Mutating a minibinder on the surface of a PTS IIA subunit

The target is PTS sugar transporter subunit IIA from Eubacteriales; the sequence used may be one domain of it. IIA subunits relay phosphoryl groups during bacterial sugar uptake. The structures here are computed, and so are the binding outcomes: they reflect predicted interface quality, and no experiment stands behind them.

Target sequence: MIIDAEPFKDKEELFLYISEKFEETGIVSDKVAFKQSLDSRESLGPTYMGEFIAIPHGKCKEVIKPGVGFIRCKDSFIYRSGEEEGPVKYIFVLAIIDNQADNSHLRILATLSGYLVREEFVELIANAQSYEELLNGIDQLEK

Starting binder, 64 residues: NLEELLEEIRKDFEKRVKKFKNPRVKRLAKPLFKIFMGDFSQTDDQEAILEVYEDFMKRVEAVQ

Structure prediction before any mutation:
């Protein structure tokens, strides 16, 4: 989880930042490959959800620790994705390992979508100060 | 055929989205659906596509 990052110039700068950070932390083994996978997904359709939220996807063999990354920016920037564009402040990046048998990222996206349509979740991601606080808040929403 | 499945899903979504009443769900369901359609276009497992689509619809319909 990255809290209160400086806003990015555009989607390209965001994707470079994500790929660099994921390589530094061992989430991916090759930042160039992951960056290319992010760009490849953008060619298939938008990843802009609206309401200041984007959900970029990276799927490649170089993903070591698949999961969801969260970035909150101090201010919004314009995110252009397919035919959609608009301000983004919250980024949920999916790191997906490219293997034939695993579609778990689709189930993760379904779960995340269920949260994202709830105002309580949007308030949580705007105010959480740690990964633990975010997880605790999610548990409370399930009750 | 994948293209036929995705077209059937699109038609079902358009029918079901008209029944949403919660304003936030109404604004967000379509953008989220478009994100899923991008992912579905790269998925070979049609049973998984149907399972995930129904899971997504159930989750957003529950917010009503």
């Amino acid at each position: 989880m990255i809290i209160d990052a400086e806003p990015f110039k555009d989607k390209e700068e965001l994707f470079l930042y994500i790929s660099e950070k994921f390589e530094e932390t061992g989430i991916v083994s090759d930042k160039v490959a992951f960056k290319q996978s992010l760009d490849s997904r953008e060619s298939l359709g938008p990843t802009y959800m609206g309401e200041f939220i984007a959900i970029p996807h990276g799927k490649c063999k170089e993903v070591i620790k698949p999961g969801v990354g969260f970035i909150r920016c101090k201010d919004s920037f314009i995110y252009r994705s397919g035919e959609e564009e608009g301000p983004v402040k919250y980024i949920f990046v999916l790191a997906i390992i490219d293997n034939q048998a695993d579609n778990s990222h689709l189930r993760i996206l379904a779960t995340l979508s269920g949260y994202l349509v709830r105002e309580e979740f949007v308030e949580l991601i705007a105010n959480a100060q740690s990964y633990e606080e975010l997880l605790n808040g999610i548990d409370q929403l399930e009750k | 055929n994948l293209e036929e499945l995705l077209e059937e899903i699109r038609k079902d979504f358009e029918k079901r989205v008209k029944k949403f009443k919660n304003p936030r769900v109404k604004r967000l369901a379509k953008p989220l659906f478009k994100i899923f359609m991008g992912d579905f276009s790269q998925t070979d497992d049609q049973e998984a596509i149907l399972e995930v689509y129904e899971d997504f619809m159930k989750r957003v319909e529950a917010v009503q």

The chemical problem is a mixed surface. The target offers greasy side chains, among them Leu44, Met49, Leu106, Leu109, Ala110 and Val117, and scatters charge around them: Arg41, Arg107 and Arg118 are positive, Glu51, Glu84 and Glu119 negative. A binder has to cover the grease and still answer the charges. The starting design does this with its second and third helices. From helix 2, binder Leu28, Leu32, Phe36 and Phe40 cover nonpolar ground, while binder Arg24, Arg27, Lys34 and Asp39 pair with target charges. From helix 3, binder Glu51 pairs with target Arg107, and binder Val52, Phe56 and Val60 add nonpolar contact. Each mutant below is built on the incumbent, the best design so far.

1. The first mutant is G38A/V63Y. In the starting design, binder Gly38 (helix 2) hardly reaches target Arg41 and Leu44, and binder Val63, near the end of helix 3, lies against target Val117 and Arg118. The G38A/V63Y mutant is predicted to bind the target more avidly than the starting design, and it becomes the incumbent. Ala38 now rests on target Leu44, and Tyr63 hydrogen-bonds to target Arg118 while lying against it. The larger side chains probably give the binder more to hold with, though the two mutations are not separated.

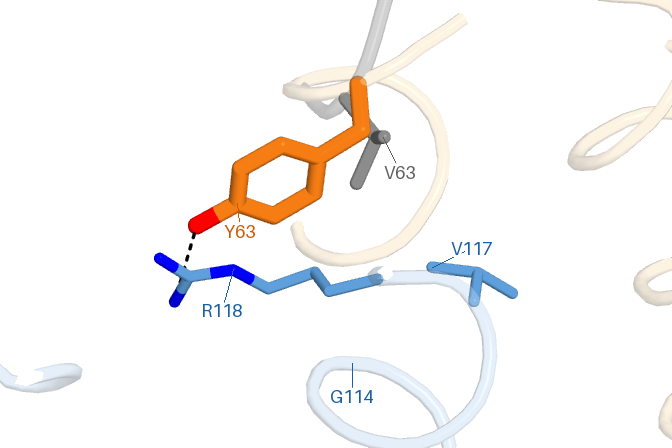
Close-up of V63Y, with the old side chain in gray, the new one in orange and target Gly114, Val117 and Arg118 in blue. Dashes in these pictures mark polar contacts in a single prediction; the description keeps to bonds found in a majority of the models.

2. D55W changes the middle of helix 3, where binder Asp55 sits against target Ala110. With D55W, the overall complex is modelled as more loosely bound, so the incumbent stays. Trp55 keeps the Ala110 contact and adds a hydrogen bond to target Thr111, so the listed contacts do not explain the loss. One possibility is that the indole, far bulkier than aspartate, is awkward to fit here.

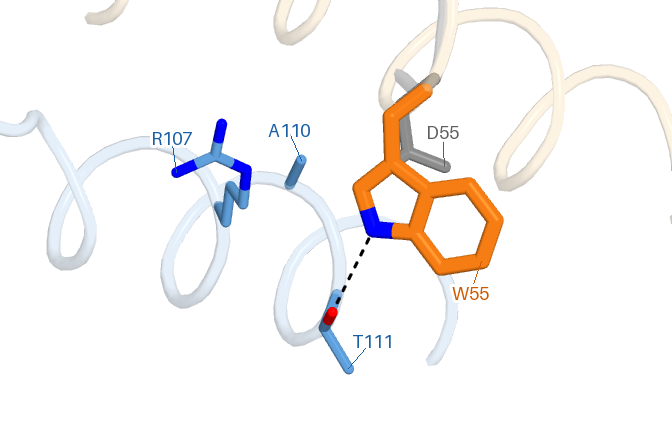
Close-up of D55W, with target Arg107, Ala110 and Thr111.

3. R24V/P31S alters two positions on helix 2. Binder Arg24 hydrogen-bonds to the backbone of target Val117 and lies along target Glu119; binder Pro31 rests on target Met49. Consider R24V/P31S, then, which is predicted to leave binding about where it was; the incumbent is kept. Val24 makes no lasting contact with the target, whereas Ser31 stays on Met49 and gains a hydrogen bond to its backbone. That gain may offset the loss of Arg24.

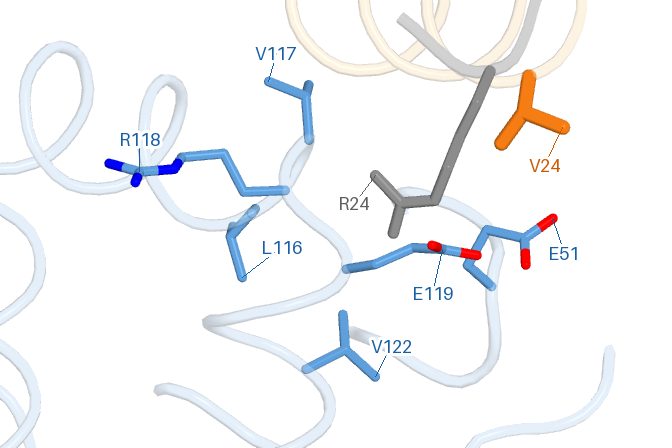
Close-up of R24V, with target Glu51, Leu116, Val117, Arg118, Glu119 and Val122.

4. D39N removes a charge from helix 2. Binder Asp39 forms a salt bridge with target Arg41, hydrogen-bonds to target His57 and touches target Leu106. According to the prediction, the D39N variant binds about as well as the incumbent, which stays in place. Asn39 hydrogen-bonds to both Arg41 and His57 and still touches Leu106. Hydrogen bonding seems able to stand in for the full charge.

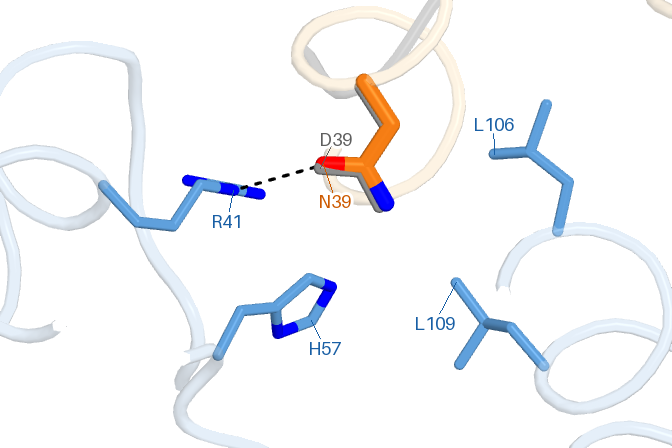
Close-up of D39N, with target Arg41, His57, Leu106 and Leu109.

5. F36H/D39N repeats that mutation alongside a second one. Binder Phe36, on helix 2, lies against target Leu109 and Ala110; Asp39 has the contacts just described. The F36H/D39N mutant should, by prediction, bind the target much as the incumbent does, and is not carried forward. His36 stays on Leu109 and Ala110 and adds a hydrogen bond to target Ser113, while Asn39 again reaches Arg41 and His57. Histidine is aromatic and no larger than phenylalanine, which may be why it is tolerated.

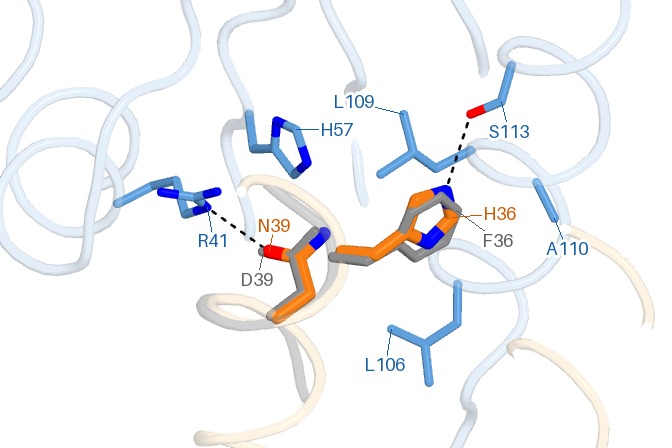
Close-up of F36H and D39N, with target Arg41, His57, Leu106, Leu109, Ala110 and Ser113.

6. L32K/A38Q puts longer, polar side chains at two helix 2 positions. Binder Leu32 covers target Met49 and Ser113, and binder Ala38 rests on target Leu44. With L32K/A38Q, the overall complex is predicted to be more loosely held, and the incumbent remains. Lys32 touches target Met49, Ser113, Leu116 and Val117, and Gln38 touches target Arg41 and Leu44, but binder Ile35 loses its backbone hydrogen bond to Arg41. A charged lysine is a poor match for largely nonpolar surroundings, although Gln38 may share the blame.

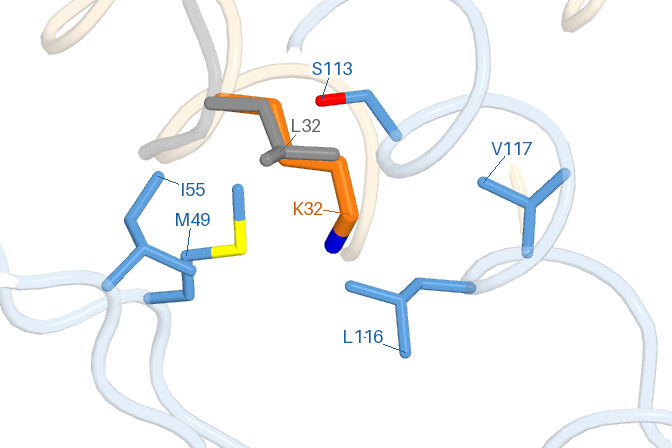
Close-up of L32K, with target Met49, Ile55, Ser113, Leu116 and Val117.

7. R24D/V52M pairs a charge reversal on helix 2 with a larger nonpolar residue on helix 3. Binder Arg24 has its hydrogen bond to the Val117 backbone and its contact with target Glu119; binder Val52 touches target Leu106. Consider R24D/V52M, which is predicted to worsen binding by a wide margin; the incumbent stands. Met52 keeps Leu106 and adds target Arg107, but Asp24 sits close to Glu119. Two negative charges repel, which likely contributes, though V52M is not tested apart from it.

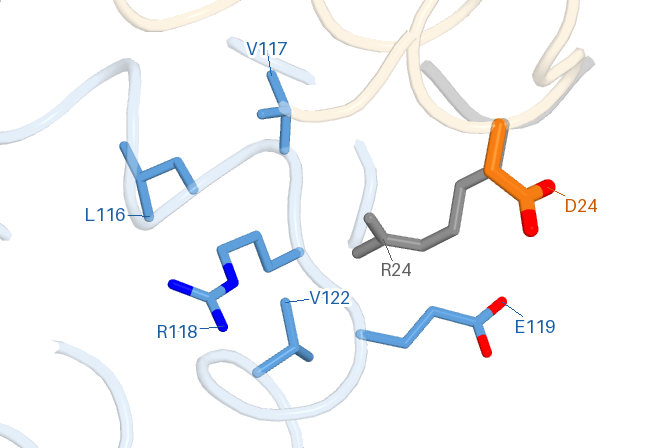
Close-up of R24D, with target Leu116, Val117, Arg118, Glu119 and Val122.

8. A38G/R59H takes position 38 back to glycine and changes helix 3. Binder Ala38 rests on target Leu44; binder Arg59 hydrogen-bonds to target Thr111 and lies against it. According to the prediction, the A38G/R59H variant binds the target worse than the incumbent, which is retained. Gly38 scarcely meets the target, and His59 touches Ala110 and Thr111 without the hydrogen bond. Both replacements are smaller and give something up, so the loss cannot be assigned to either.

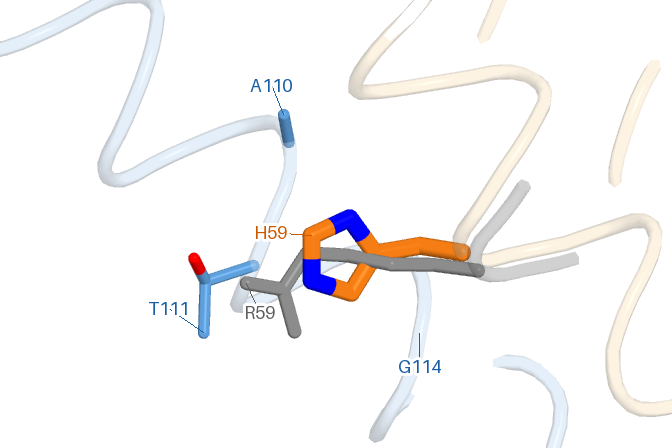
Close-up of R59H, with target Ala110, Thr111 and Gly114.

9. F36H/Y63Q tries histidine at position 36 again, now with a change near the end of helix 3. Binder Phe36 covers target Leu109 and Ala110, and binder Tyr63 hydrogen-bonds to target Arg118 and lies against it. The F36H/Y63Q mutant is expected to bind about as avidly as the incumbent, and the incumbent stays. His36 again adds a hydrogen bond to target Ser113; Gln63 loses the one to Arg118 but touches both Val117 and Arg118. These changes may roughly cancel.

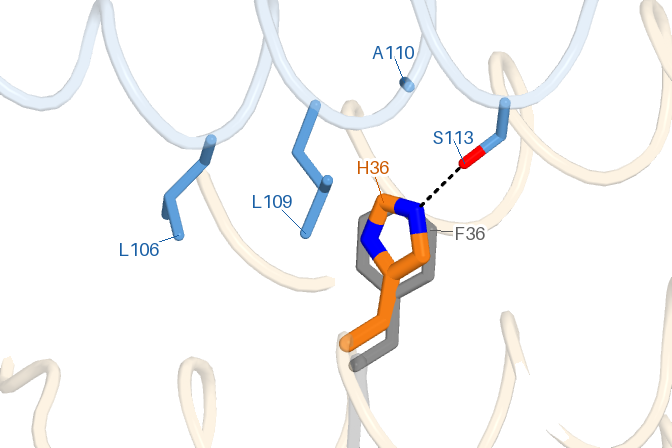
Close-up of F36H, with target Leu106, Leu109, Ala110 and Ser113.

10. I35Y/Q42I works on the later part of helix 2. Binder Ile35 touches target Thr47 and gives a backbone hydrogen bond to target Arg41; binder Gln42 lies against target Leu44. With I35Y/Q42I, the overall complex is predicted to be about as tightly bound as before, so nothing is carried forward. Tyr35 spreads over Arg41, Thr47, Met49, Ile55 and Leu109 and hydrogen-bonds to His57 and the Ile55 backbone; Ile42 stays on Leu44. Meanwhile binder Asp39 loses its hydrogen bond to His57 and Arg24 its contacts with Val117 and Glu119, which may offset the gains.

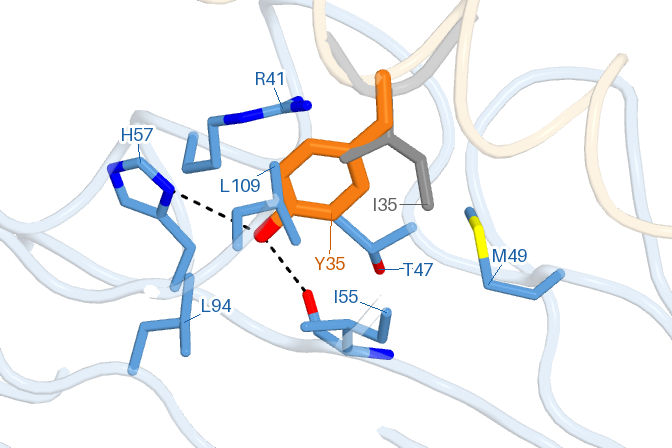
Close-up of I35Y, with target Arg41, Thr47, Met49, Ile55, His57, Leu94 and Leu109.

11. T43V falls in the loop between helices 2 and 3, where binder Thr43 only grazes target Asn103 and Leu106. Consider T43V, which is predicted to leave binding essentially alone; the incumbent is unchanged. Val43 grazes the same two residues. A side chain with so little contact probably has little to say about binding.

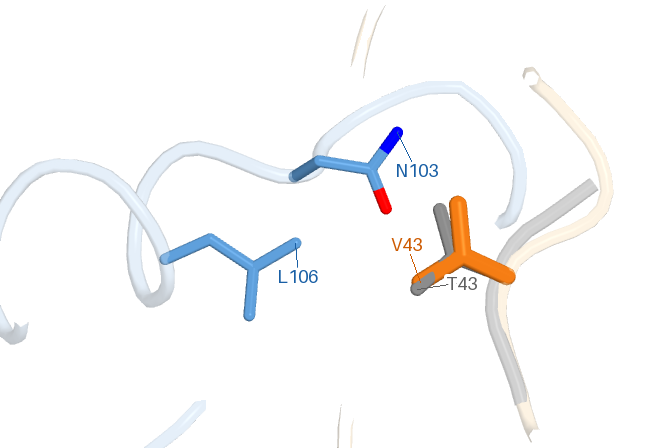
Close-up of T43V, with target Asn103 and Leu106.

12. F36R places a long, positive side chain where binder Phe36 lies on target Leu109 and Ala110. According to the prediction, the F36R variant binds the target far worse than the incumbent, which stays. Arg36 keeps both contacts and even hydrogen-bonds to the backbone of target Leu106. The likely cost is setting a charge against a greasy surface.

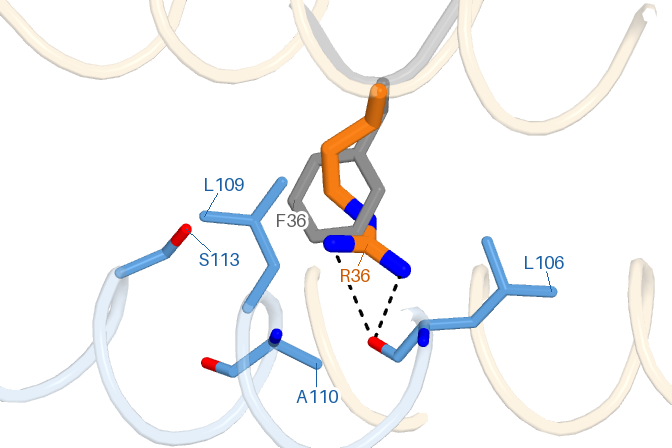
Close-up of F36R, with target Leu106, Leu109, Ala110 and Ser113.

13. D39V swaps a charged side chain for a nonpolar one. Binder Asp39 holds target Arg41 by a salt bridge and His57 by a hydrogen bond, and touches Leu106. The D39V mutant should, by prediction, bind the target less avidly than the incumbent, so it is set aside. Val39 keeps only Leu106. Valine's side chain cannot hydrogen-bond, which probably leaves Arg41 and His57 unanswered where asparagine could still serve them.

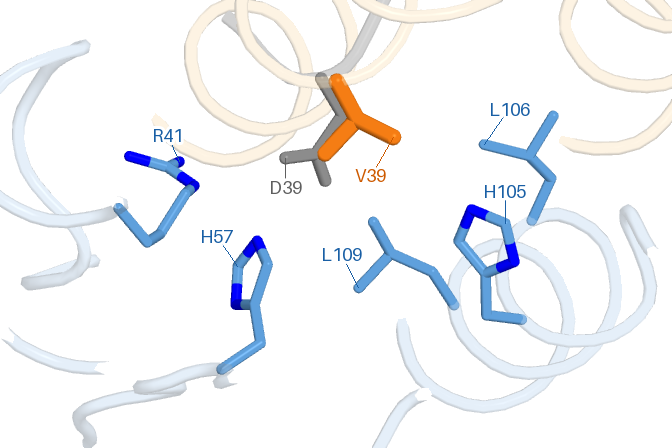
Close-up of D39V, with target Arg41, His57, His105, Leu106 and Leu109.

14. P31A is a single change on helix 2, at binder Pro31, which rests on target Met49. With P31A, the overall complex is modelled as more tightly bound, and this mutant becomes the incumbent. Ala31 still rests on Met49, while elsewhere binder Arg24 gains contact with target Glu51, Ala48 with Asn103 and Val52 with Arg107. Alanine suits a helix better than proline does, so a better-behaved helix may be part of the reason.

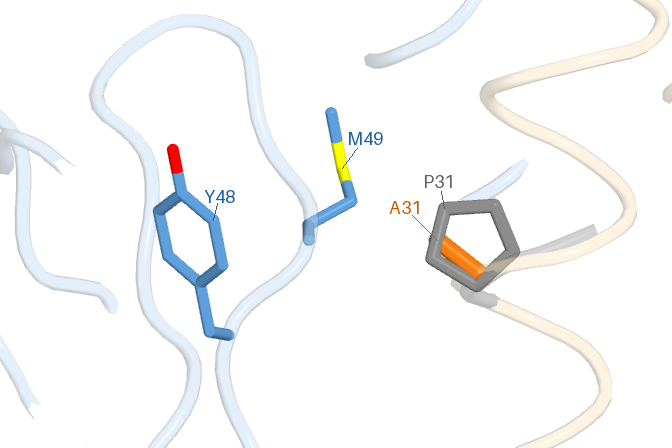
Close-up of P31A, with target Tyr48 and Met49.

15. I35N/D39Y changes two neighboring contacts on helix 2. Binder Ile35 touches target Thr47 and gives its backbone hydrogen bond to Arg41; binder Asp39 has its salt bridge to Arg41, its hydrogen bond to His57 and its contact with Leu106. Consider I35N/D39Y, which is predicted to worsen binding severely; the P31A incumbent stays. Asn35 hydrogen-bonds to Arg41 but leaves Thr47, and Tyr39 lies against His57, His105 and Leu106 without Asp39's polar bonds. Losing those bonds is a plausible cause, but Asn35 may matter as much.

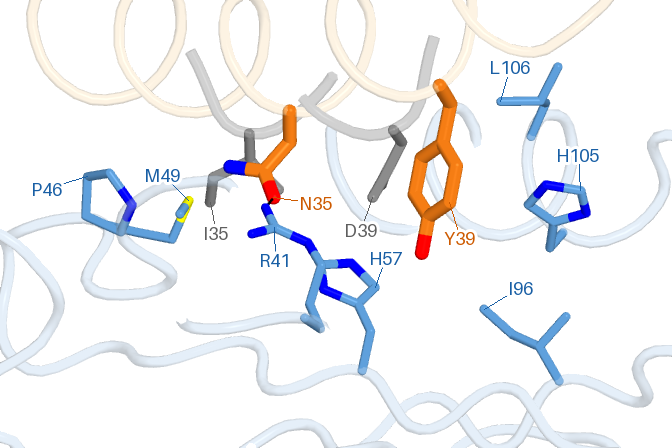
Close-up of I35N and D39Y, with target Arg41, Pro46, Met49, His57, Ile96, His105 and Leu106.

16. F36Y adds only a hydroxyl to binder Phe36, which covers target Leu109 and Ala110. According to the prediction, the F36Y variant binds the target far worse than the incumbent, which is kept. Tyr36 retains both contacts and hydrogen-bonds to the backbones of Leu106 and Ala110, so the contacts do not explain the size of the drop. Perhaps there is little room beyond the phenylalanine ring: arginine is also longer, and histidine is not.

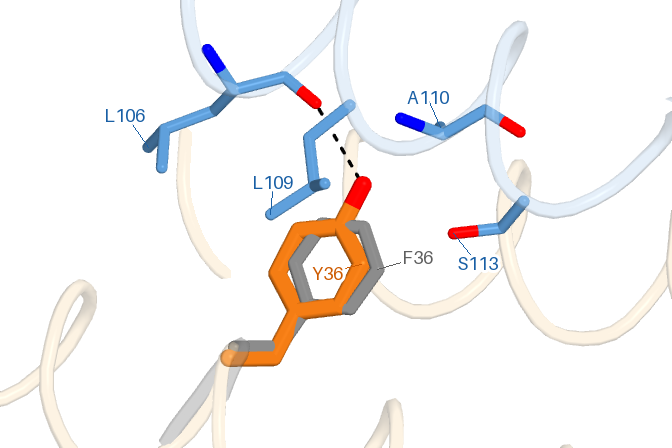
Close-up of F36Y, with target Leu106, Leu109, Ala110 and Ser113.

The best design overall is the P31A mutant, which carries G38A, V63Y and P31A and is predicted to bind better than the starting design.

Final binder: NLEELLEEIRKDFEKRVKKFKNPRVKRLAKALFKIFMADFSQTDDQEAILEVYEDFMKRVEAYQ

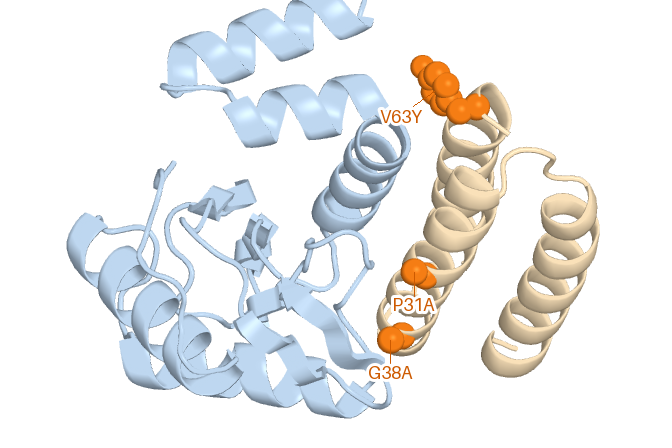
The whole final complex, with the target in pale blue, the binder in pale orange and the side chains that differ from the start as orange spheres.

What does this target want from a binder? The predictions favor a compact aromatic at position 36, against target Leu109 and Ala110. Phenylalanine serves best, histidine passes in two paired mutants, and the longer arginine and tyrosine are each heavily penalized alone. Position 39 wants a side chain that can hydrogen-bond to target Arg41 and His57: aspartate and asparagine both do, valine falls short, and tyrosine fails in company with I35N.

Around these, the evidence is softer. Position 24 lies near target Glu119 and should not be negative; arginine fits the charge, yet valine is tolerated beside P31S. Position 31 favors small alanine over proline. Position 38 seems to like alanine, and position 32 leucine, but their alternatives are tested only in pairs. Position 35 accepts isoleucine or, with Q42I, tyrosine. Position 63 takes tyrosine or, with F36H, glutamine. Position 55 is better without tryptophan, and position 43 hardly matters as far as T43V shows.

The broad advice is to match grease with grease, to answer Arg41 and His57 with polar groups, and to keep like charges apart. New hydrogen bonds are no guarantee: D55W, F36R and F36Y all gain them and are still predicted to bind worse.